A nanobody against a ParB/Sulfiredoxin domain

The target was a ParB/Sulfiredoxin domain-containing protein from a Betaproteobacteria bacterium: MRLERIRCTDISPDPRGGRYQSQQSDALADSIRLHGVLRPVLLRASSDGYVIVHGERRWRAAQSLGLEAIPALIVQDFPRSA

The starting binder was this nanobody: QVQLVETGGGLVQAGGSLRLSCAASGNTFSIYEMGWFRQAPGKQRELVAAIFPNLPPAYADSVKGRFTISRDNTKGSVYLQMNSLKPEDTAVYYCAAAKDDPDSPTYDYWGRGTQVTVSS

Predicted structure:
Amino acid sequence: MRLERIRCTDISPDPRGGRYQSQQSDALADSIRLHGVLRPVLLRASSDGYVIVHGERRWRAAQSLGLEAIPALIVQDFPRSA
Amino acid sequence: QVQLVETGGGLVQAGGSLRLSCAASGNTFSIYEMGWFRQAPGKQRELVAAIFPNLPPAYADSVKGRFTISRDNTKGSVYLQMNSLKPEDTAVYYCAAAKDDPDSPTYDYWGRGTQVTVSS
């Protein structure tokens, strides 16, 4: 597992995830404007980039605020895709 | 409520070692993730190392192989062993903890920080 800054455009939502609940808060946006994203998102590597496992709110807030990249923990994979 | 207190900072010559400790008190059972951040003057805080219940520890590239994070599961305390210190490691080091909610957007608890100064 590695810690890297990953471009927001290289991240995609989990295709197996449930219904997305977007509750963006002004507090999250204010924290990101002031400090950047502090808590890394969790990503798994895939053939076409990275799929988000945890931190979708952070990722979407960072995108809407125009950040190029965010800190991420990358696991090599979870076993078996099929 | 959790309180975090860092100790172990100080002045050390390049090539030396320090061990930082983070004592946690209060409702430590709610803690999922703990980490060490550092902040040099004029820079943003950066995550140096993080420790998790169910994943390997993570390290920033700049410290990998030199720093080791560990946790005392009995006390919930976290340590940072810093070896082969360089002047660029000079910073205030902060202990941080996040609740048992992987979707929580930030670290919920922060210590006051401890100064580490590495002289050449």

The site ran from the target's N-terminal strand, across a loop bearing Leu38 and Arg39, to the helices carrying Leu28 and Arg58. The nanobody's CDR2 covered Met1, its framework met Leu3 and Leu38, and its CDR3 lay along Arg39, which also formed a salt bridge with Glu33 of CDR1.

Every structure and binding outcome here came from computation, and none from experiment. Numbering is sequential along each chain, with no antibody scheme. All substitutions were in the binder, and each mutant was compared with the current lead, initially the starting nanobody.

Changing tyrosine 107 to lysine, in CDR3, weakened predicted binding. The tyrosine had packed against the target's Arg39, and the mutant could not be placed reliably. An aromatic ring probably suited that arginine better than another positive charge.

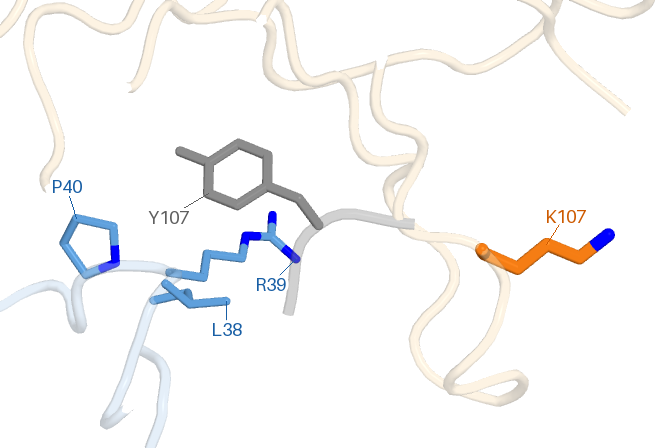
Tyrosine 107 to lysine, overlaid on the earlier pose near target Leu38, Arg39 and Pro40, with the old side chain gray, the new one orange and the target blue. Dashes in these pictures mark polar contacts in a single prediction; some don't hold up in repeat predictions, and the text doesn't count them.

With proline 56 to leucine, in CDR2, the binder was predicted to fall far behind the current lead. The proline had only grazed the target's Met1, yet the mutant had no dependable pose. Perhaps its ring had held the loop in shape.

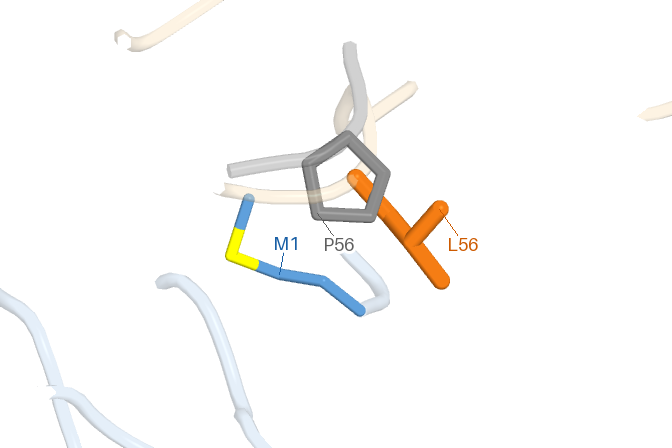
Proline 56 to leucine, beside target Met1.

The lysine 99 to tryptophan mutant showed poorer predicted binding. This CDR3 lysine had hardly touched the target's Arg39, and the mutant's placement was uncertain, so the contacts offered no explanation.

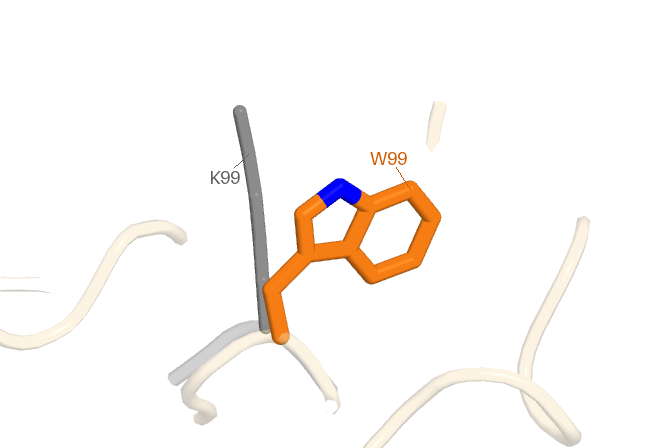
Lysine 99 to tryptophan, with no target residue close enough to draw.

Together, phenylalanine 52 to glycine, leucine 55 to isoleucine and aspartate 101 to glutamate weakened modelled binding. Phe52 had packed on the target's Met1 and Leu73, Leu55 on Met1, and Asp101 had made a backbone hydrogen bond with Arg39. No clear pose emerged. Losing the ring's hydrophobic cover was a plausible cause, though it was not isolated.

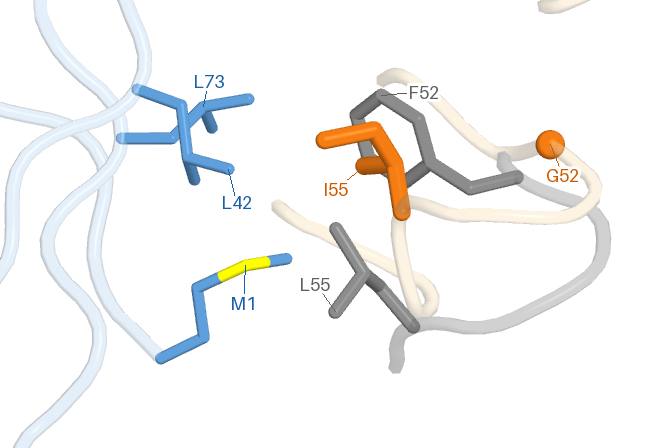
Leucine 55 to isoleucine and phenylalanine 52 to glycine, overlaid on the earlier pose near target Met1, Leu42 and Leu73.

With aspartate 103 to arginine, in CDR3, the binder was predicted to outperform the current lead, and replaced it. The aspartate had brushed the target's His54, Gly55, Arg57 and Arg58, whereas the arginine packed on His54. Its longer side chain apparently supplied useful surface, despite the positive charges nearby.

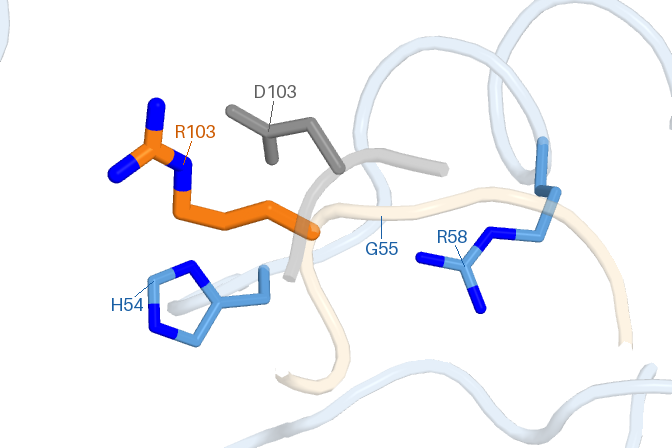
Aspartate 103 to arginine, near target His54, Gly55 and Arg58.

The alanine 98 to arginine mutant showed much poorer computed binding. This alanine, at the base of CDR3, had packed on the target's Arg39, and the mutant found no convincing pose. Crowding and charge repulsion may both have contributed.

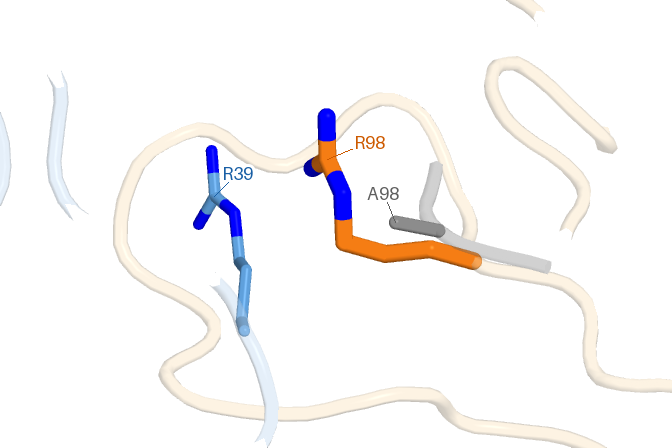
Alanine 98 to arginine, beside target Arg39.

Combining aspartate 100 to arginine, proline 102 to leucine and arginine 103 to aspartate weakened predicted binding. Position 100 lost its backbone hydrogen bond to the target's Arg39, and position 102 lost both its His54 packing and its bond to Arg58. Asp103 formed a salt bridge with the target's Arg57, evidently too little to compensate.

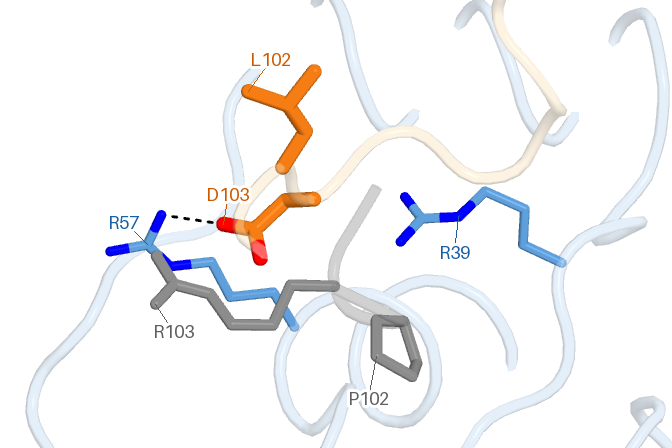
Proline 102 to leucine and arginine 103 to aspartate near target Arg39 and Arg57, with the old binder laid onto the new pose.

With proline 53 to threonine, proline 102 to leucine and proline 105 to tryptophan, the binder was predicted to beat the current lead, and all three were carried forward. Position 53, in CDR2, made no steady contact either way. Leu102 now packed on the target's Leu42 and Leu73 and kept the backbone bond to Arg58, which Arg103 also bonded. Trp105 retained the proline's packing on target Leu28 and Arg58, left Arg57, and reached Ala27 and Ser31. Larger hydrophobic side chains seemed to fill this surface better, but the credit belonged to the set.

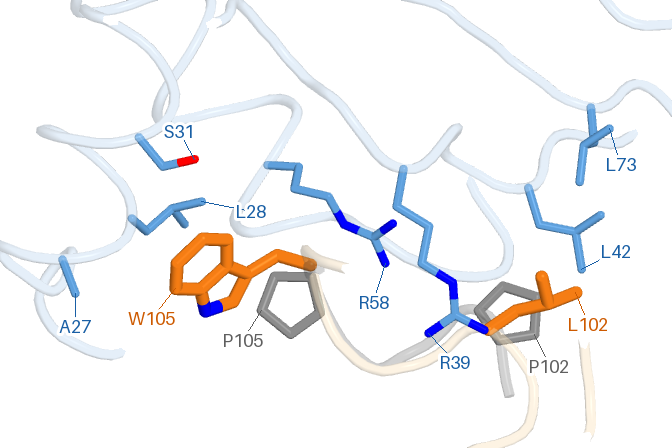
Proline 105 to tryptophan and proline 102 to leucine, among target Ala27, Leu28, Ser31, Leu42, Arg58 and Leu73.

The serine 104 to aspartate mutant showed far poorer predicted binding. The serine had made backbone hydrogen bonds with the target's Arg39 and Arg58. Aspartate added a salt bridge to Arg58 but lost the Arg39 bond, while the binder's Leu102 lost its Arg58 bond and Arg103 left His54. Despite new contacts elsewhere, the charge seemed to pull CDR3 out of a better arrangement.

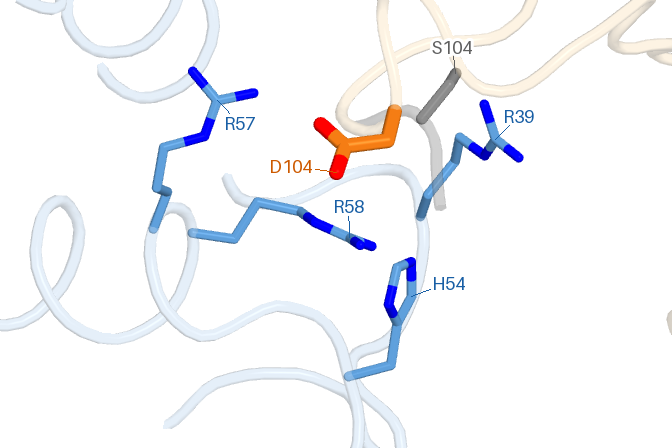
Serine 104 to aspartate, among target Arg39, His54, Arg57 and Arg58.

Changing tyrosine 59 to methionine, in CDR2, strengthened predicted binding, and this mutant became the current lead. The tyrosine had only skimmed the target's Leu3, whereas Met59 bonded to it backbone to backbone. The binder's Pro57 paired likewise with Met1, Ala60 packed on Leu3, and Asp61 met Glu4 despite their like charges. The flexible methionine probably let the strands settle together, outweighing the loss of Arg103's bond to target Arg58 and Trp110's packing on target Leu38.

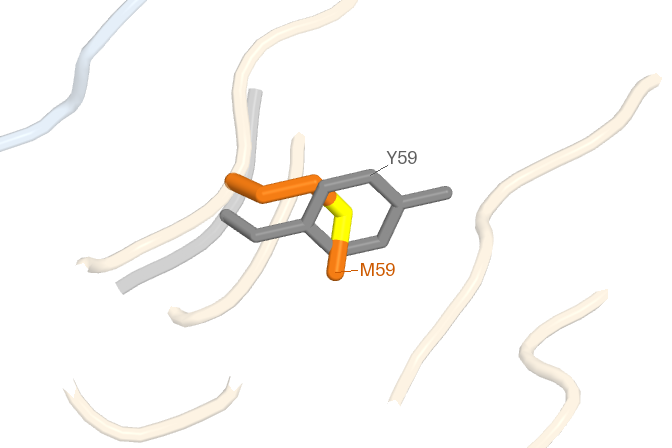
Tyrosine 59 to methionine, with no target residue close enough to draw.

When serine 104 to aspartate was tried in this background, the binder was predicted to trail the current lead by a wide margin. The aspartate formed salt bridges with the target's Arg57 and Arg58, but positions 100, 101 and 104 lost their backbone bonds to Arg39, although Arg103 gained one. Added salt bridges again seemed a poor trade for the loop's fit.

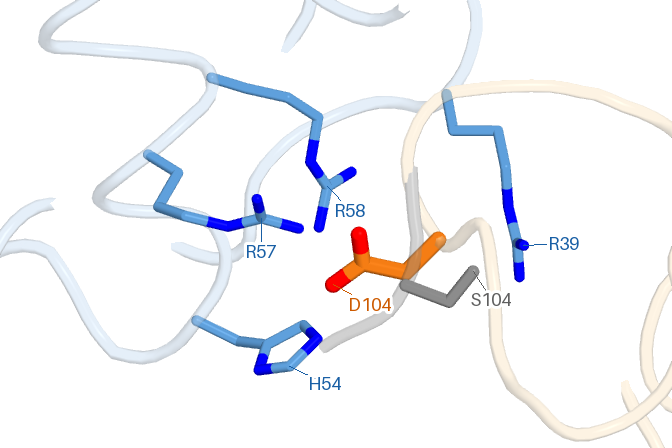
Serine 104 to aspartate in the Met59 background, among target Arg39, His54, Arg57 and Arg58.

The aspartate 101 to glycine mutant showed poorer modelled binding. Its backbone bond to the target's Arg39 survived, but the binder's Leu102 slipped off Arg39 and Leu73, and Arg103 off His54. Glycine may have loosened the loop.

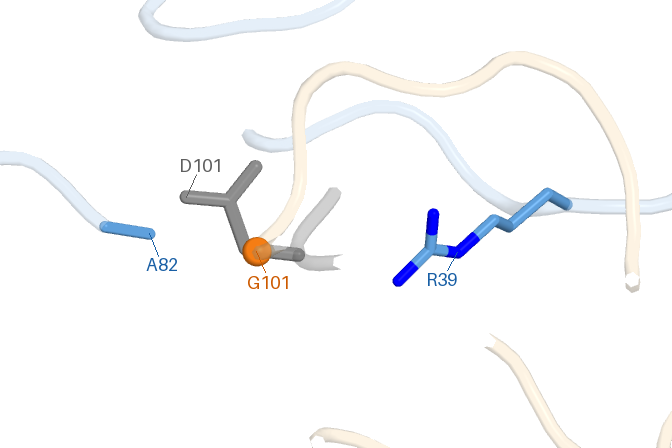
Aspartate 101 to glycine, near target Arg39 and Ala82.

Making proline 57 to threonine, methionine 59 to tyrosine and aspartate 101 to glycine together weakened predicted binding. Gly101 again held the target's Arg39, but positions 57 and 59 lost their backbone pairing with Met1 and Leu3, and the binder's Ala60 and Asp61 lost their packing. The strand edge appeared to have peeled away.

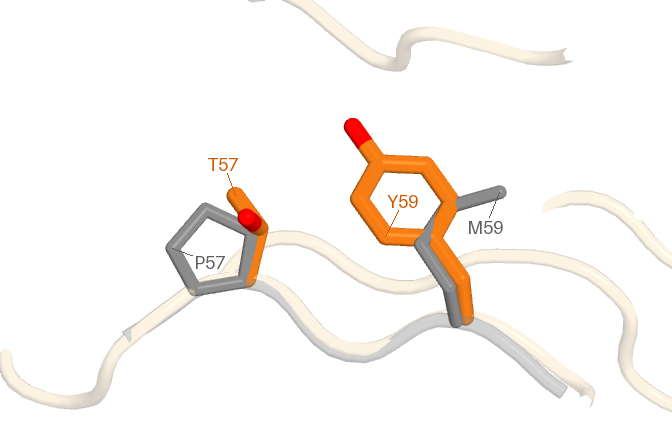
Methionine 59 to tyrosine and proline 57 to threonine, with no target residue close enough to draw.

With aspartate 100 to arginine alone, the binder was expected to perform far below the current lead. The backbone bond to the target's Arg39 gave way to no steady contact, and the distant pairing with Met1 and Leu3 also vanished. Repulsion from Arg39 may have shifted the whole binder.

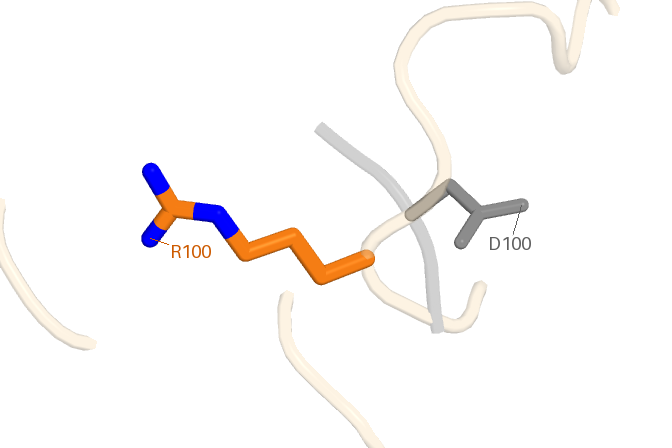
Aspartate 100 to arginine, with no target residue close enough to draw.

The mutant combining glutamate 33 to serine, aspartate 101 to serine and tyrosine 107 to arginine showed much poorer predicted binding. The original residues had all engaged the target's Arg39, through a salt bridge, a backbone bond and packing respectively, and no trustworthy pose remained. Removing acids while adding a base presumably made that arginine's surroundings inhospitable.

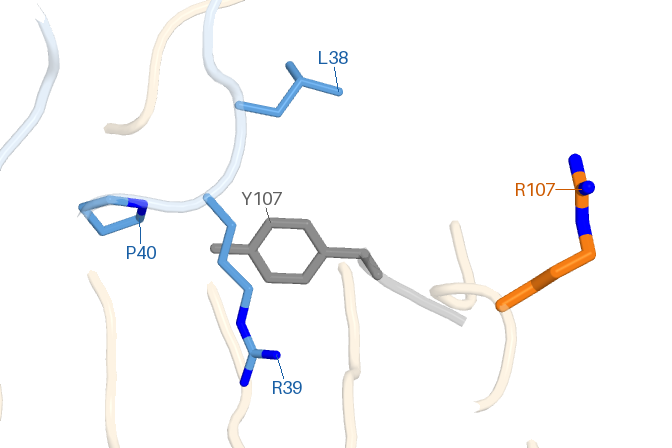
Tyrosine 107 to arginine, overlaid on the earlier pose near target Leu38, Arg39 and Pro40.

Changing alanine 98 to glutamine weakened computed binding. Glutamine packed on the target's Arg39, which alanine by now only grazed, but the binder's Leu102 lost that arginine, and the pairing with Met1 and Leu3 broke. Taken with the arginine mutant, this suggested little room at position 98, even for a neutral side chain.

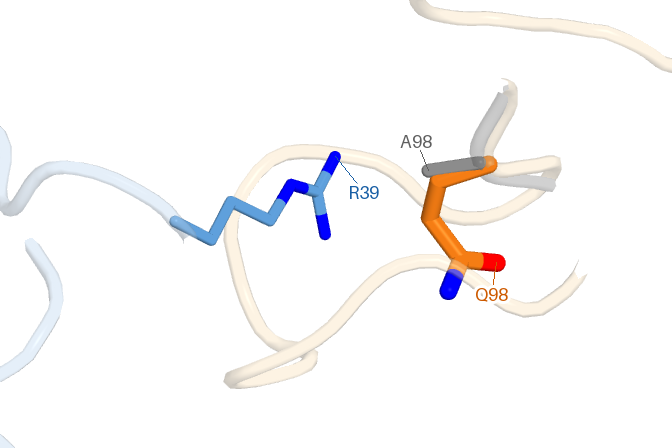
Alanine 98 to glutamine, beside target Arg39.

With methionine 59 to tyrosine, arginine 103 to aspartate and tryptophan 105 to proline, the binder was predicted to underperform the current lead. Asp103 packed on and hydrogen-bonded to the target's His54, but Pro105 did not reach Ala27 or Ser31, and the backbone pairing with Met1 and Leu3 was lost. The cost could not be divided among these reversions.

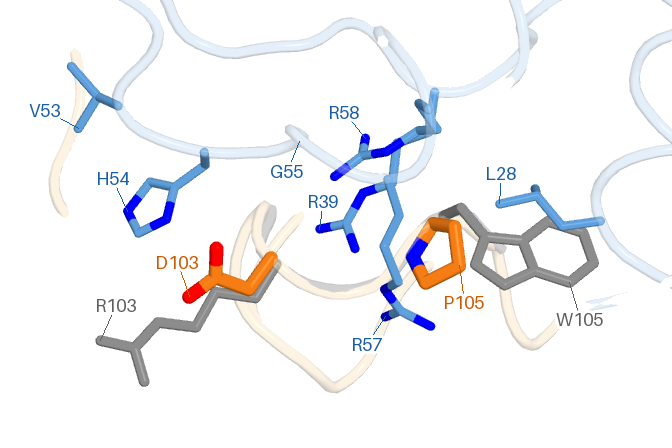
Tryptophan 105 to proline and arginine 103 to aspartate, near target Leu28, Arg39, His54, Arg57 and Arg58.

The best design overall carried Thr53, Met59, Leu102, Arg103 and Trp105. It had a confidently modelled interface and far better predicted binding than the starting nanobody.

Its sequence was: QVQLVETGGGLVQAGGSLRLSCAASGNTFSIYEMGWFRQAPGKQRELVAAIFTNLPPAMADSVKGRFTISRDNTKGSVYLQMNSLKPEDTAVYYCAAAKDDLRSWTYDYWGRGTQVTVSS

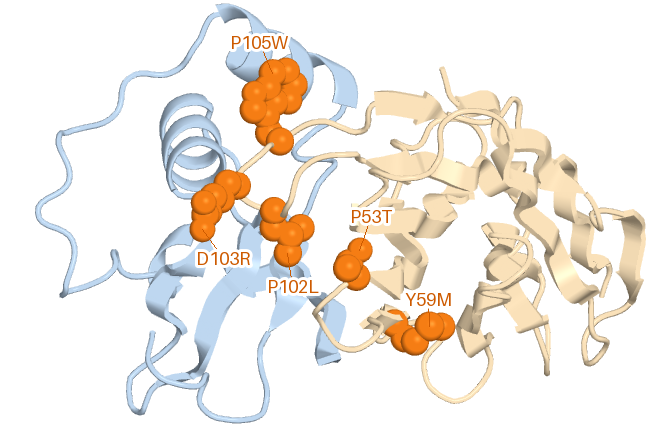
The final complex, with the target pale blue, the binder pale orange and the side chains that differ from the start as orange spheres.

So what did this target want? The predictions favored a binder that surrounded the target's Arg39 with acidic Glu33, aromatic Tyr107 and CDR3 backbone hydrogen bonds, keeping aspartates at 100 and 101 and small residues at 98 and 104. They favored arginine at 103 against the target's His54 and, as a set with Thr53, hydrophobic Leu102 on the target's Leu42 and Leu73 and a broad Trp105 on its Leu28 helix. Along the target's N-terminal strand, they favored Met59 for backbone pairing, with Pro56 retained and Phe52 and Leu55 covering Met1, while framework Phe37 and Leu47 packed on the target's Leu38 and Leu3.

The predictions went against positive charge at 98, 100 or 107, bulk at 98 or 99, glycine at 101, and aspartate at 104, where attractive salt bridges came at the expense of the loop's wider hold.